The target was 5-carboxymethyl-2-hydroxymuconate Delta-isomerase from Streptomyces.

Target sequence: MPHLVLEYSGNVRDSFDPTAVLAEVHTALTTAGGFRPQDFKSRAVRLDTYAVGDGSREQSFANLDVRTFAGKSPETKAALAEAALAVLTRAFAQTMSETSCDVSVQVTELDRASYARARSEHA

Starting nanobody, numbered sequentially along the chain: QVQLVESGGGLVQAGGSLRLSCAASGYTGSIVIVGWFRQAPGKEREGVAAMIARIGMTLYADSVKGRFTISRDKGKNTVYLQMDSLKPEDTATYYCAANPRISSGDLRLQWGQGTQVTVSS

Backbone model:
């Protein structure tokens, strides 16, 4: 843990590498929240089907869901959200300059009692 | 309504330095994230540096790490970009942007007008 989900509308104007953006997010969250880089499991999804506000073609969005165990202070969760938002604001700079674009980050807390995991180690 | 005014751009030779300033006015609330962006003609606007006010964390594009430094004068609501070891590739219009905190928690990115930086070889 944590699991990250970046979803964005297909009309974004930036030509970033999604893997590079996720790596920047991992670095920012590690600094802000004390996560270990090896613990992240992240994915990015460019959406073919979406609806934004009143349906204008020039509206776009990106949302990052940071899924982590419960127990972080409100201050820590705010710092995590702000750190990730700074990365996304950089990554979507062109879209934000050309369109009405909503970029948001949320921290979603999970109950440890309802989380199960199995791992393997292989060199 | 927050207004951002950039200054400090100009013409400089490669290897030189410039210091950009971004003065915020019009809203006395806290700024959550402040950053510098740049756009060269025909290119995408890209993020160069950012600062998260809550924790003082800074972020830099790989192309400027070690050469550029973002800083803040908390008392004057001014953000700086110190640009050292400038290269012709740094030629662009530089924009300041900020996400001020609005009482509803709605963070809206505000852009400045831009300042031109030209680095000659």
């Amino acid at each position: 843990m944590p699991h990250l989900v970046l979803e964005y509308s297909g009309n974004v104007r930036d030509s970033f590498d999604p893997t590079a953006v996720l790596a920047e997010v991992h670095t920012a969250l590690t600094t802000a929240g004390g996560f270990r880089p090896q613990d992240f499991k992240s994915r990015a999804v460019r959406l073919d089907t979406y609806a934004v506000g009143d349906g204008s073609r020039e509206q776009s969005f990106a949302n990052l869901d940071v899924r982590t165990f419960a127990g972080k202070s409100p201050e820590t969760k705010a710092a995590l959200a702000e750190a990730a938002l700074a990365v996304l604001t950089r990554a979507f700079a062109q879209t934000m300059s050309e369109t009405s674009c909503d970029v948001s980050v949320q921290v979603t807390e999970l109950d440890r009692a309802s989380y199960a995991r199995a791992r393997s180690e292989h060199a | 309504q927050v207004q951002l005014v950039e200054s400090g751009g100009g013409l400089v030779q490669a290897g030189g330095s410039l210091r950009l300033s971004c003065a915020a006015s019009g809203y006395t609330g806290s700024i959550v994230i402040v950053g510098w962006f740049r756009q060269a003609p025909g290119k995408e606007r890209e993020g160069v540096a950012a600062m998260i006010a809550r924790i003082g964390m800074t972020l830099y594009a790989d192309s400027v790490k070690g050469r550029f430094t973002i800083s803040r004068d908390k008392g004057k609501n001014t953000v700086y970009l110190q640009m050292d070891s400038l290269k012709p590739e740094d030629t662009a219009t530089y924009y300041c942007a900020a996400n001020p905190r609005i009482s509803s928690g709605d963070l809206r990115l505000q852009w400045g007008q831009g300042t031109q930086v030209t680095v000659s070889s």

All structures and binding effects described here were computed, and none should be taken as an experimental observation.

## Round 1: Gly105

G105N was predicted to improve binding and became the running best. Neither glycine nor asparagine at this CDR3 position made a lasting contact with the target, so the interface offered no explanation.

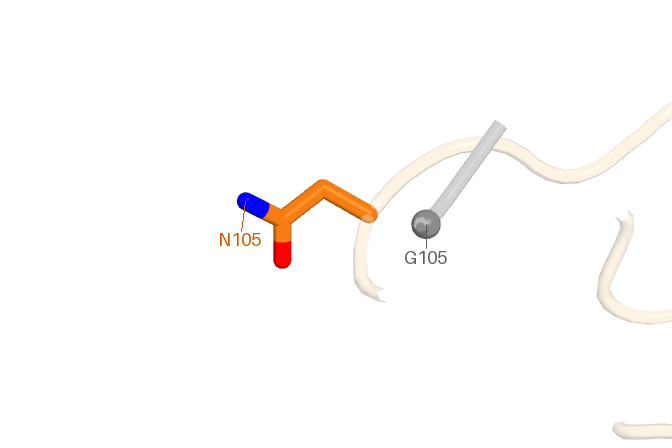
G105N, with no target residue near enough to draw; close-ups show old side chains in gray, new ones in orange and target residues in blue. Here and below, any dashes link polar atoms that lie close in one sampled model; only those that persist from model to model count as bonds in the text.

## Round 2: Leu59

L59F was strongly disfavored by the calculation and was discarded. Leu59, in CDR2, had rested against the target's Ala86, whereas the variant could not be placed reliably. The rigid aromatic ring may have been too bulky for that helix surface.

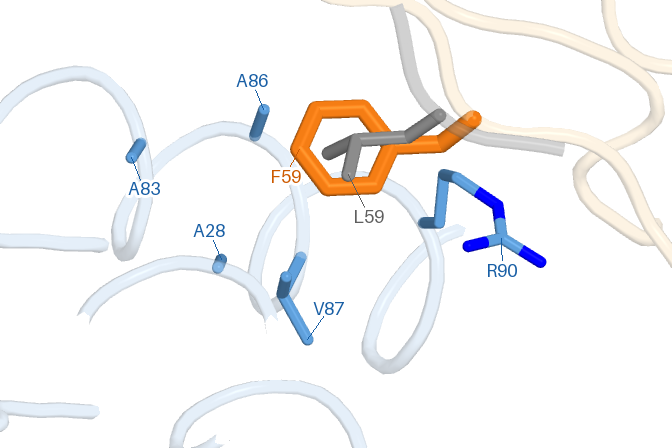
L59F beside target Ala28, Ala83, Ala86, Val87 and Arg90.

## Round 3: Ile52

I52V gave a predicted gain and was carried forward. In CDR2, Ile52 had touched the target's Glu82, Ala83 and Ala86, while valine reached only Glu82. However, the binder's Arg54 now lay against target Glu75, and its Leu59 against target Val87. Removing a methylene group perhaps let these neighbors settle closer.

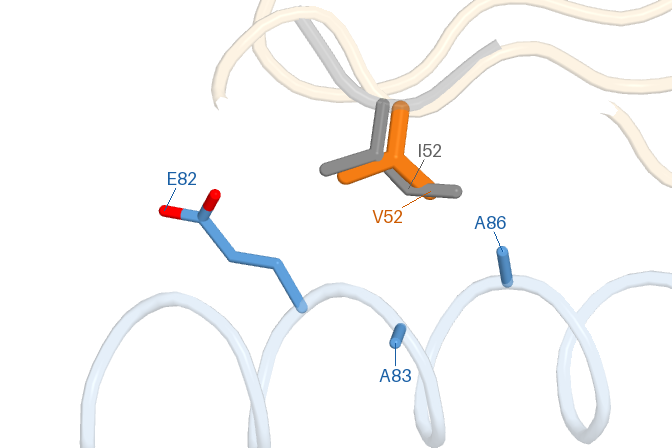
I52V beside target Glu82, Ala83 and Ala86.

## Round 4: Val32 and Val52

V32K/V52R was predicted to bind far worse and was dropped. Both valines, in CDR1 and CDR2 respectively, had leaned on the target's Glu82. Although positive charges might seem suited to a glutamate, no dependable complex emerged. The long side chains may have crowded the site, but their separate effects were unknown.

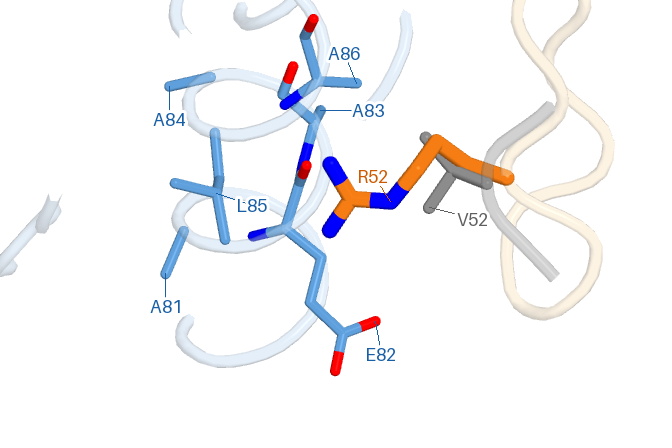
V52R, with the variant overlaid on the earlier design's pose, beside target residues Ala81 to Ala86.

## Round 5: Arg54

R54K brought a large predicted loss, leaving the running best unchanged. Arg54, in CDR2, had formed salt bridges with the target's Glu75 and Glu82 and packed along Ala78 and Ala79. Lysine only grazed Glu82, and new packing between binder Arg45 and target Gln94 did not compensate. Charge alone thus seemed insufficient without arginine's reach and broad, hydrogen-bonding guanidinium group.

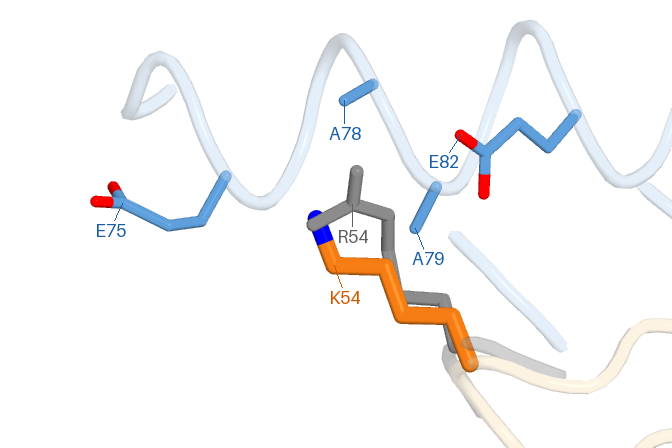
R54K beside target Glu75, Ala78, Ala79 and Glu82.

## Round 6: Arg54

R54F was predicted to impair binding severely and was rejected. No credible binding arrangement was found. Phenylalanine offered a nonpolar surface but could not replace the salt bridges to the target's glutamates, which probably contributed to the loss.

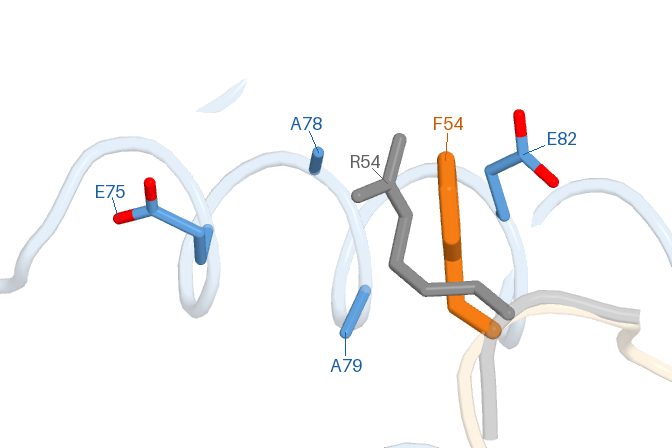
R54F beside target Glu75, Ala78, Ala79 and Glu82.

## Round 7: Ile33

I33D was predicted to diminish binding and was not kept. Ile33, in CDR1, had packed against the target's Leu85 and Ala86. Aspartate merely brushed these and Glu82, and binder Arg54 lost its packing against target Glu75. A short, charged side chain was likely a poor match for a hydrophobic patch bordered by a like charge.

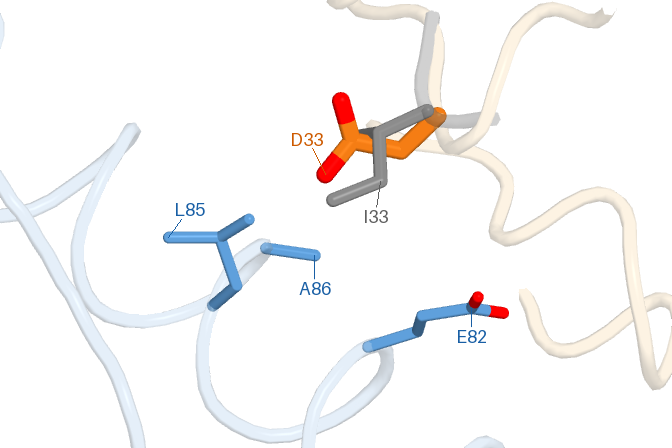
I33D beside target Glu82, Leu85 and Ala86.

## Round 8: Asn99

The calculation heavily disfavored N99R, and the running best stood. Asn99, in CDR3, had lightly touched the target's Leu85 and Thr89, and arginine kept only a faint contact with Leu85. The binder's Arg45 gained packing against target Gln94, but its Trp111 lost contact with target Ser97. A long cation with no acidic partner may have disturbed this end of the interface.

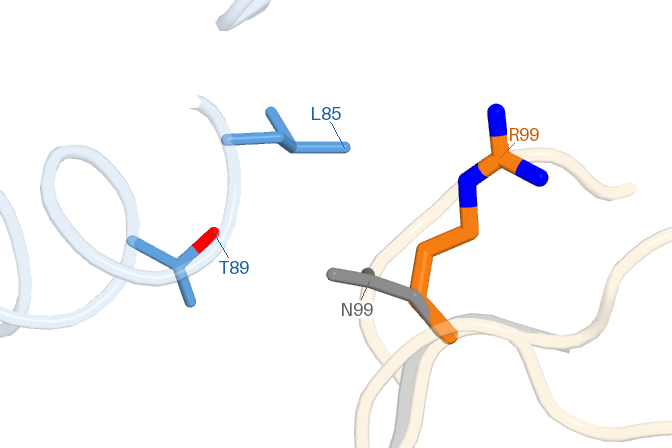
N99R beside target Leu85 and Thr89.

## Round 9: Arg54 and Leu109

R54A/L109D was predicted to bind much worse and was set aside. The variant had no trustworthy position on the target. Alanine removed the Arg54 salt bridges, while aspartate put a charge where CDR3's Leu109 had packed against target Thr89 and Met96. Either mutation could have been responsible.

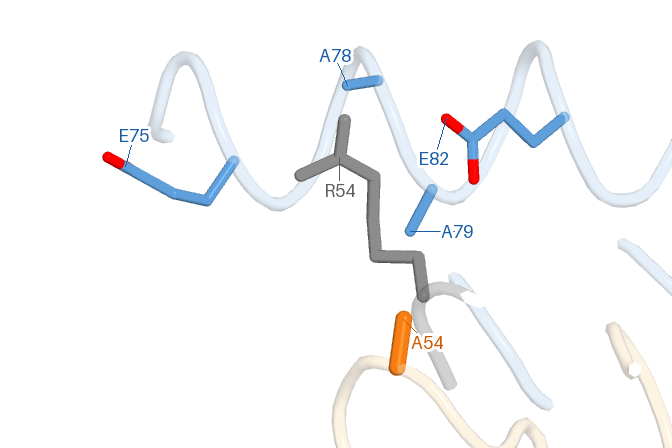
R54A beside target Glu75, Ala78, Ala79 and Glu82.

## Round 10: Ile33

I33V produced a predicted loss and was not adopted. Valine held on to the target's Ala86 but no longer reached Leu85. Together with the aspartate variant, this suggested that the position needed both hydrophobicity and enough length to span the two residues.

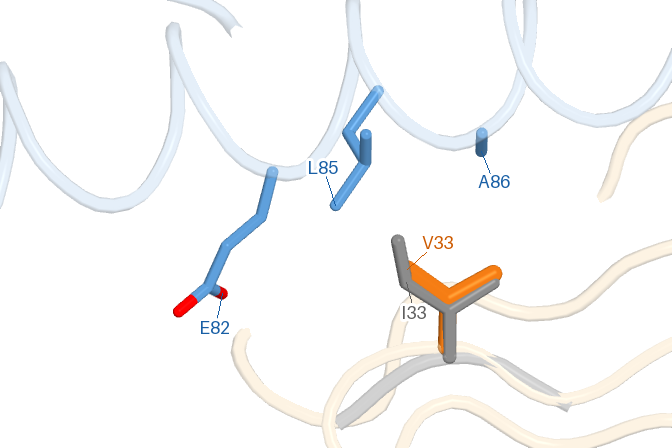
I33V beside target Glu82, Leu85 and Ala86.

## Round 11: Ser104

S104G left predicted binding essentially unchanged, so serine was retained. Neither residue at this CDR3 position engaged the target consistently, in keeping with the neutral result.

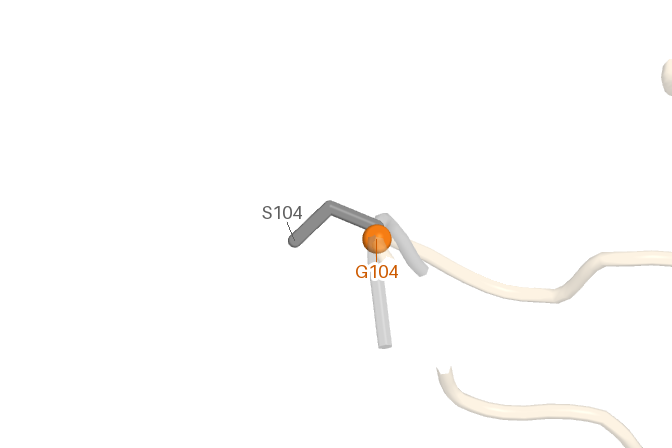
S104G, with no target residue close enough to be shown.

## Round 12: Arg54

R54T was predicted to diminish binding sharply and was discarded. Threonine hydrogen-bonded to the target's Glu82, but the salt bridges and the packing along that helix were gone. A short, neutral hydroxyl-bearing side chain apparently could not stand in for arginine.

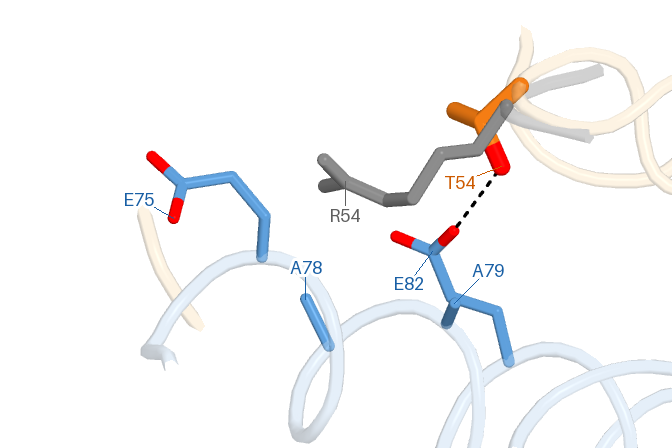
R54T beside target Glu75, Ala78, Ala79 and Glu82.

## Round 13: Val52 and Arg54

V52W/R54H gave a large predicted loss and was rejected. The complex could not be modelled with confidence. Tryptophan added bulk where valine had met the target's Glu82, and histidine, shorter than arginine and mostly uncharged, was ill suited to maintaining the salt bridges. The two effects could not be separated.

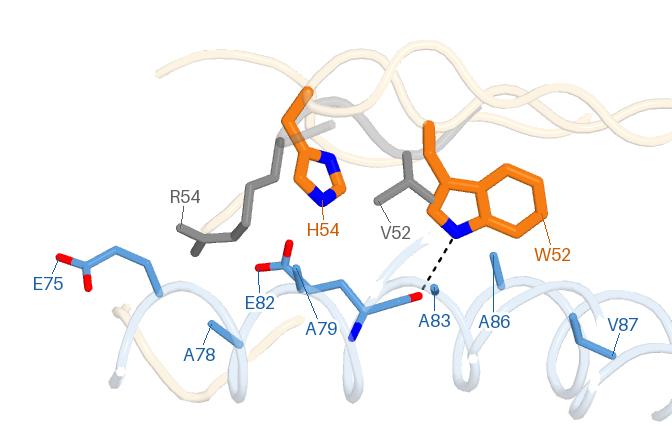
V52W/R54H beside target Glu75, Ala78, Ala79, Glu82, Ala83, Ala86 and Val87.

## Round 14: Met57

M57V was predicted to bind far worse, and methionine stayed. This CDR2 residue had stretched across the target's Ala28, Thr31 and Ala83, whereas valine touched only Thr31. Added packing between binder Ile55 and target Ala79 did not make up for it. Methionine's long, flexible chain was probably needed to bridge the two helical segments.

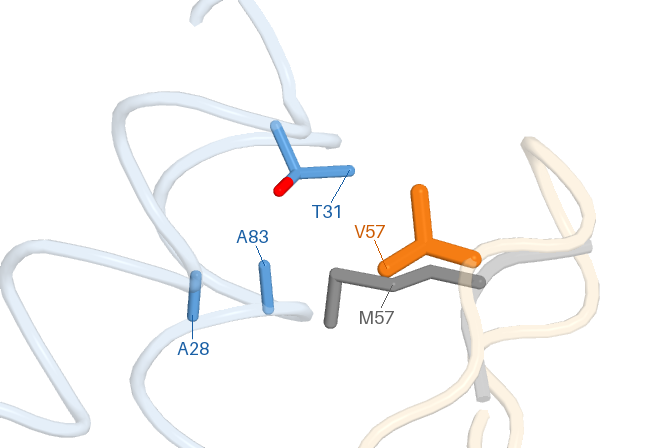
M57V beside target Ala28, Thr31 and Ala83.

## Round 15: Asn99 and Pro100

N99F/P100S was predicted to boost binding and became the running best. Where Asn99 had only skimmed the target's Leu85 and Thr89, Phe99 packed against Thr89 and Met96. The binder's Leu109 gave up its contact with target Thr89, and its Arg45 gained a main-chain-to-main-chain hydrogen bond with target Gln94.

An uncharged ring plausibly suited this patch better than asparagine or arginine. Position 100 made no persistent contact before or after, but removing proline could have altered the CDR3 loop, so neither mutation could be credited alone.

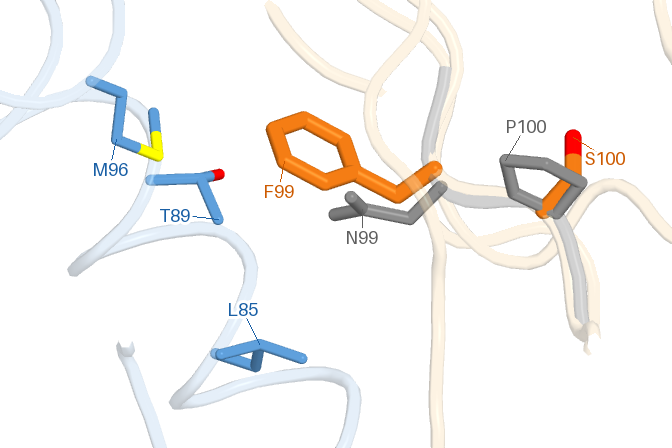
N99F/P100S beside target Leu85, Thr89 and Met96.

## The resulting design

The best design overall carried I52V/N99F/P100S/G105N. It was predicted to bind far better than the starting nanobody, and its interface was modelled with confidence.

Final sequence: QVQLVESGGGLVQAGGSLRLSCAASGYTGSIVIVGWFRQAPGKEREGVAAMVARIGMTLYADSVKGRFTISRDKGKNTVYLQMDSLKPEDTATYYCAAFSRISSNDLRLQWGQGTQVTVSS

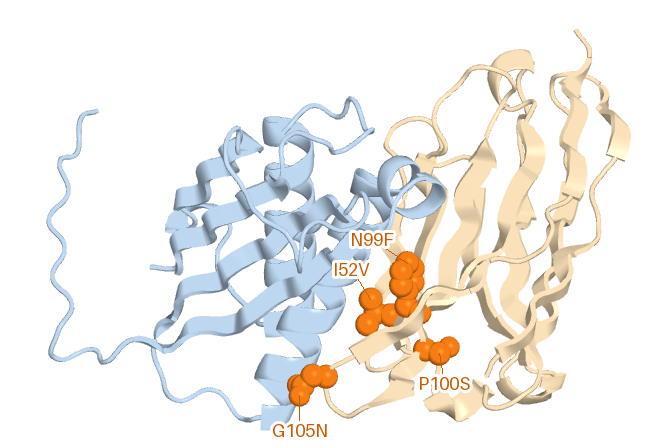
The whole final complex, with the target in pale blue, the binder in pale orange and side chains that differ from the start as orange spheres.

## What the predictions favored

The predictions favored a binder that covered the target's helical face from Ala78 to Ser97, pairing charges at Glu82 and packing mostly nonpolar side chains elsewhere. In the final model, the binder's Arg54 and Arg101 both formed salt bridges with Glu82, although Arg54 no longer contacted target Glu75. Every variant that replaced Arg54, even with lysine, was strongly disfavored.

Hydrophobic side chains were preferred at particular sizes. Binder position 33 called for isoleucine against target Leu85 and Ala86, position 57 for methionine across Ala28, Thr31 and Ala83, and position 59 for leucine against Ala86 and Val87. Valine was preferred to isoleucine at 52. Phe99, introduced together with Ser100, joined Leu109 against target Met96, while Asn105 was favored for no visible reason. The framework residues Phe37, Glu44, Arg45 and Trp111 also contacted the target but were never varied.

The calculations argued against shortening binder residues 33 or 57, placing an aromatic ring at 59, and introducing aspartate at 33 or arginine at 99. Large residues at 52, lysine at 32 and aspartate at 109 also appeared best avoided, although each was tested only alongside another mutation.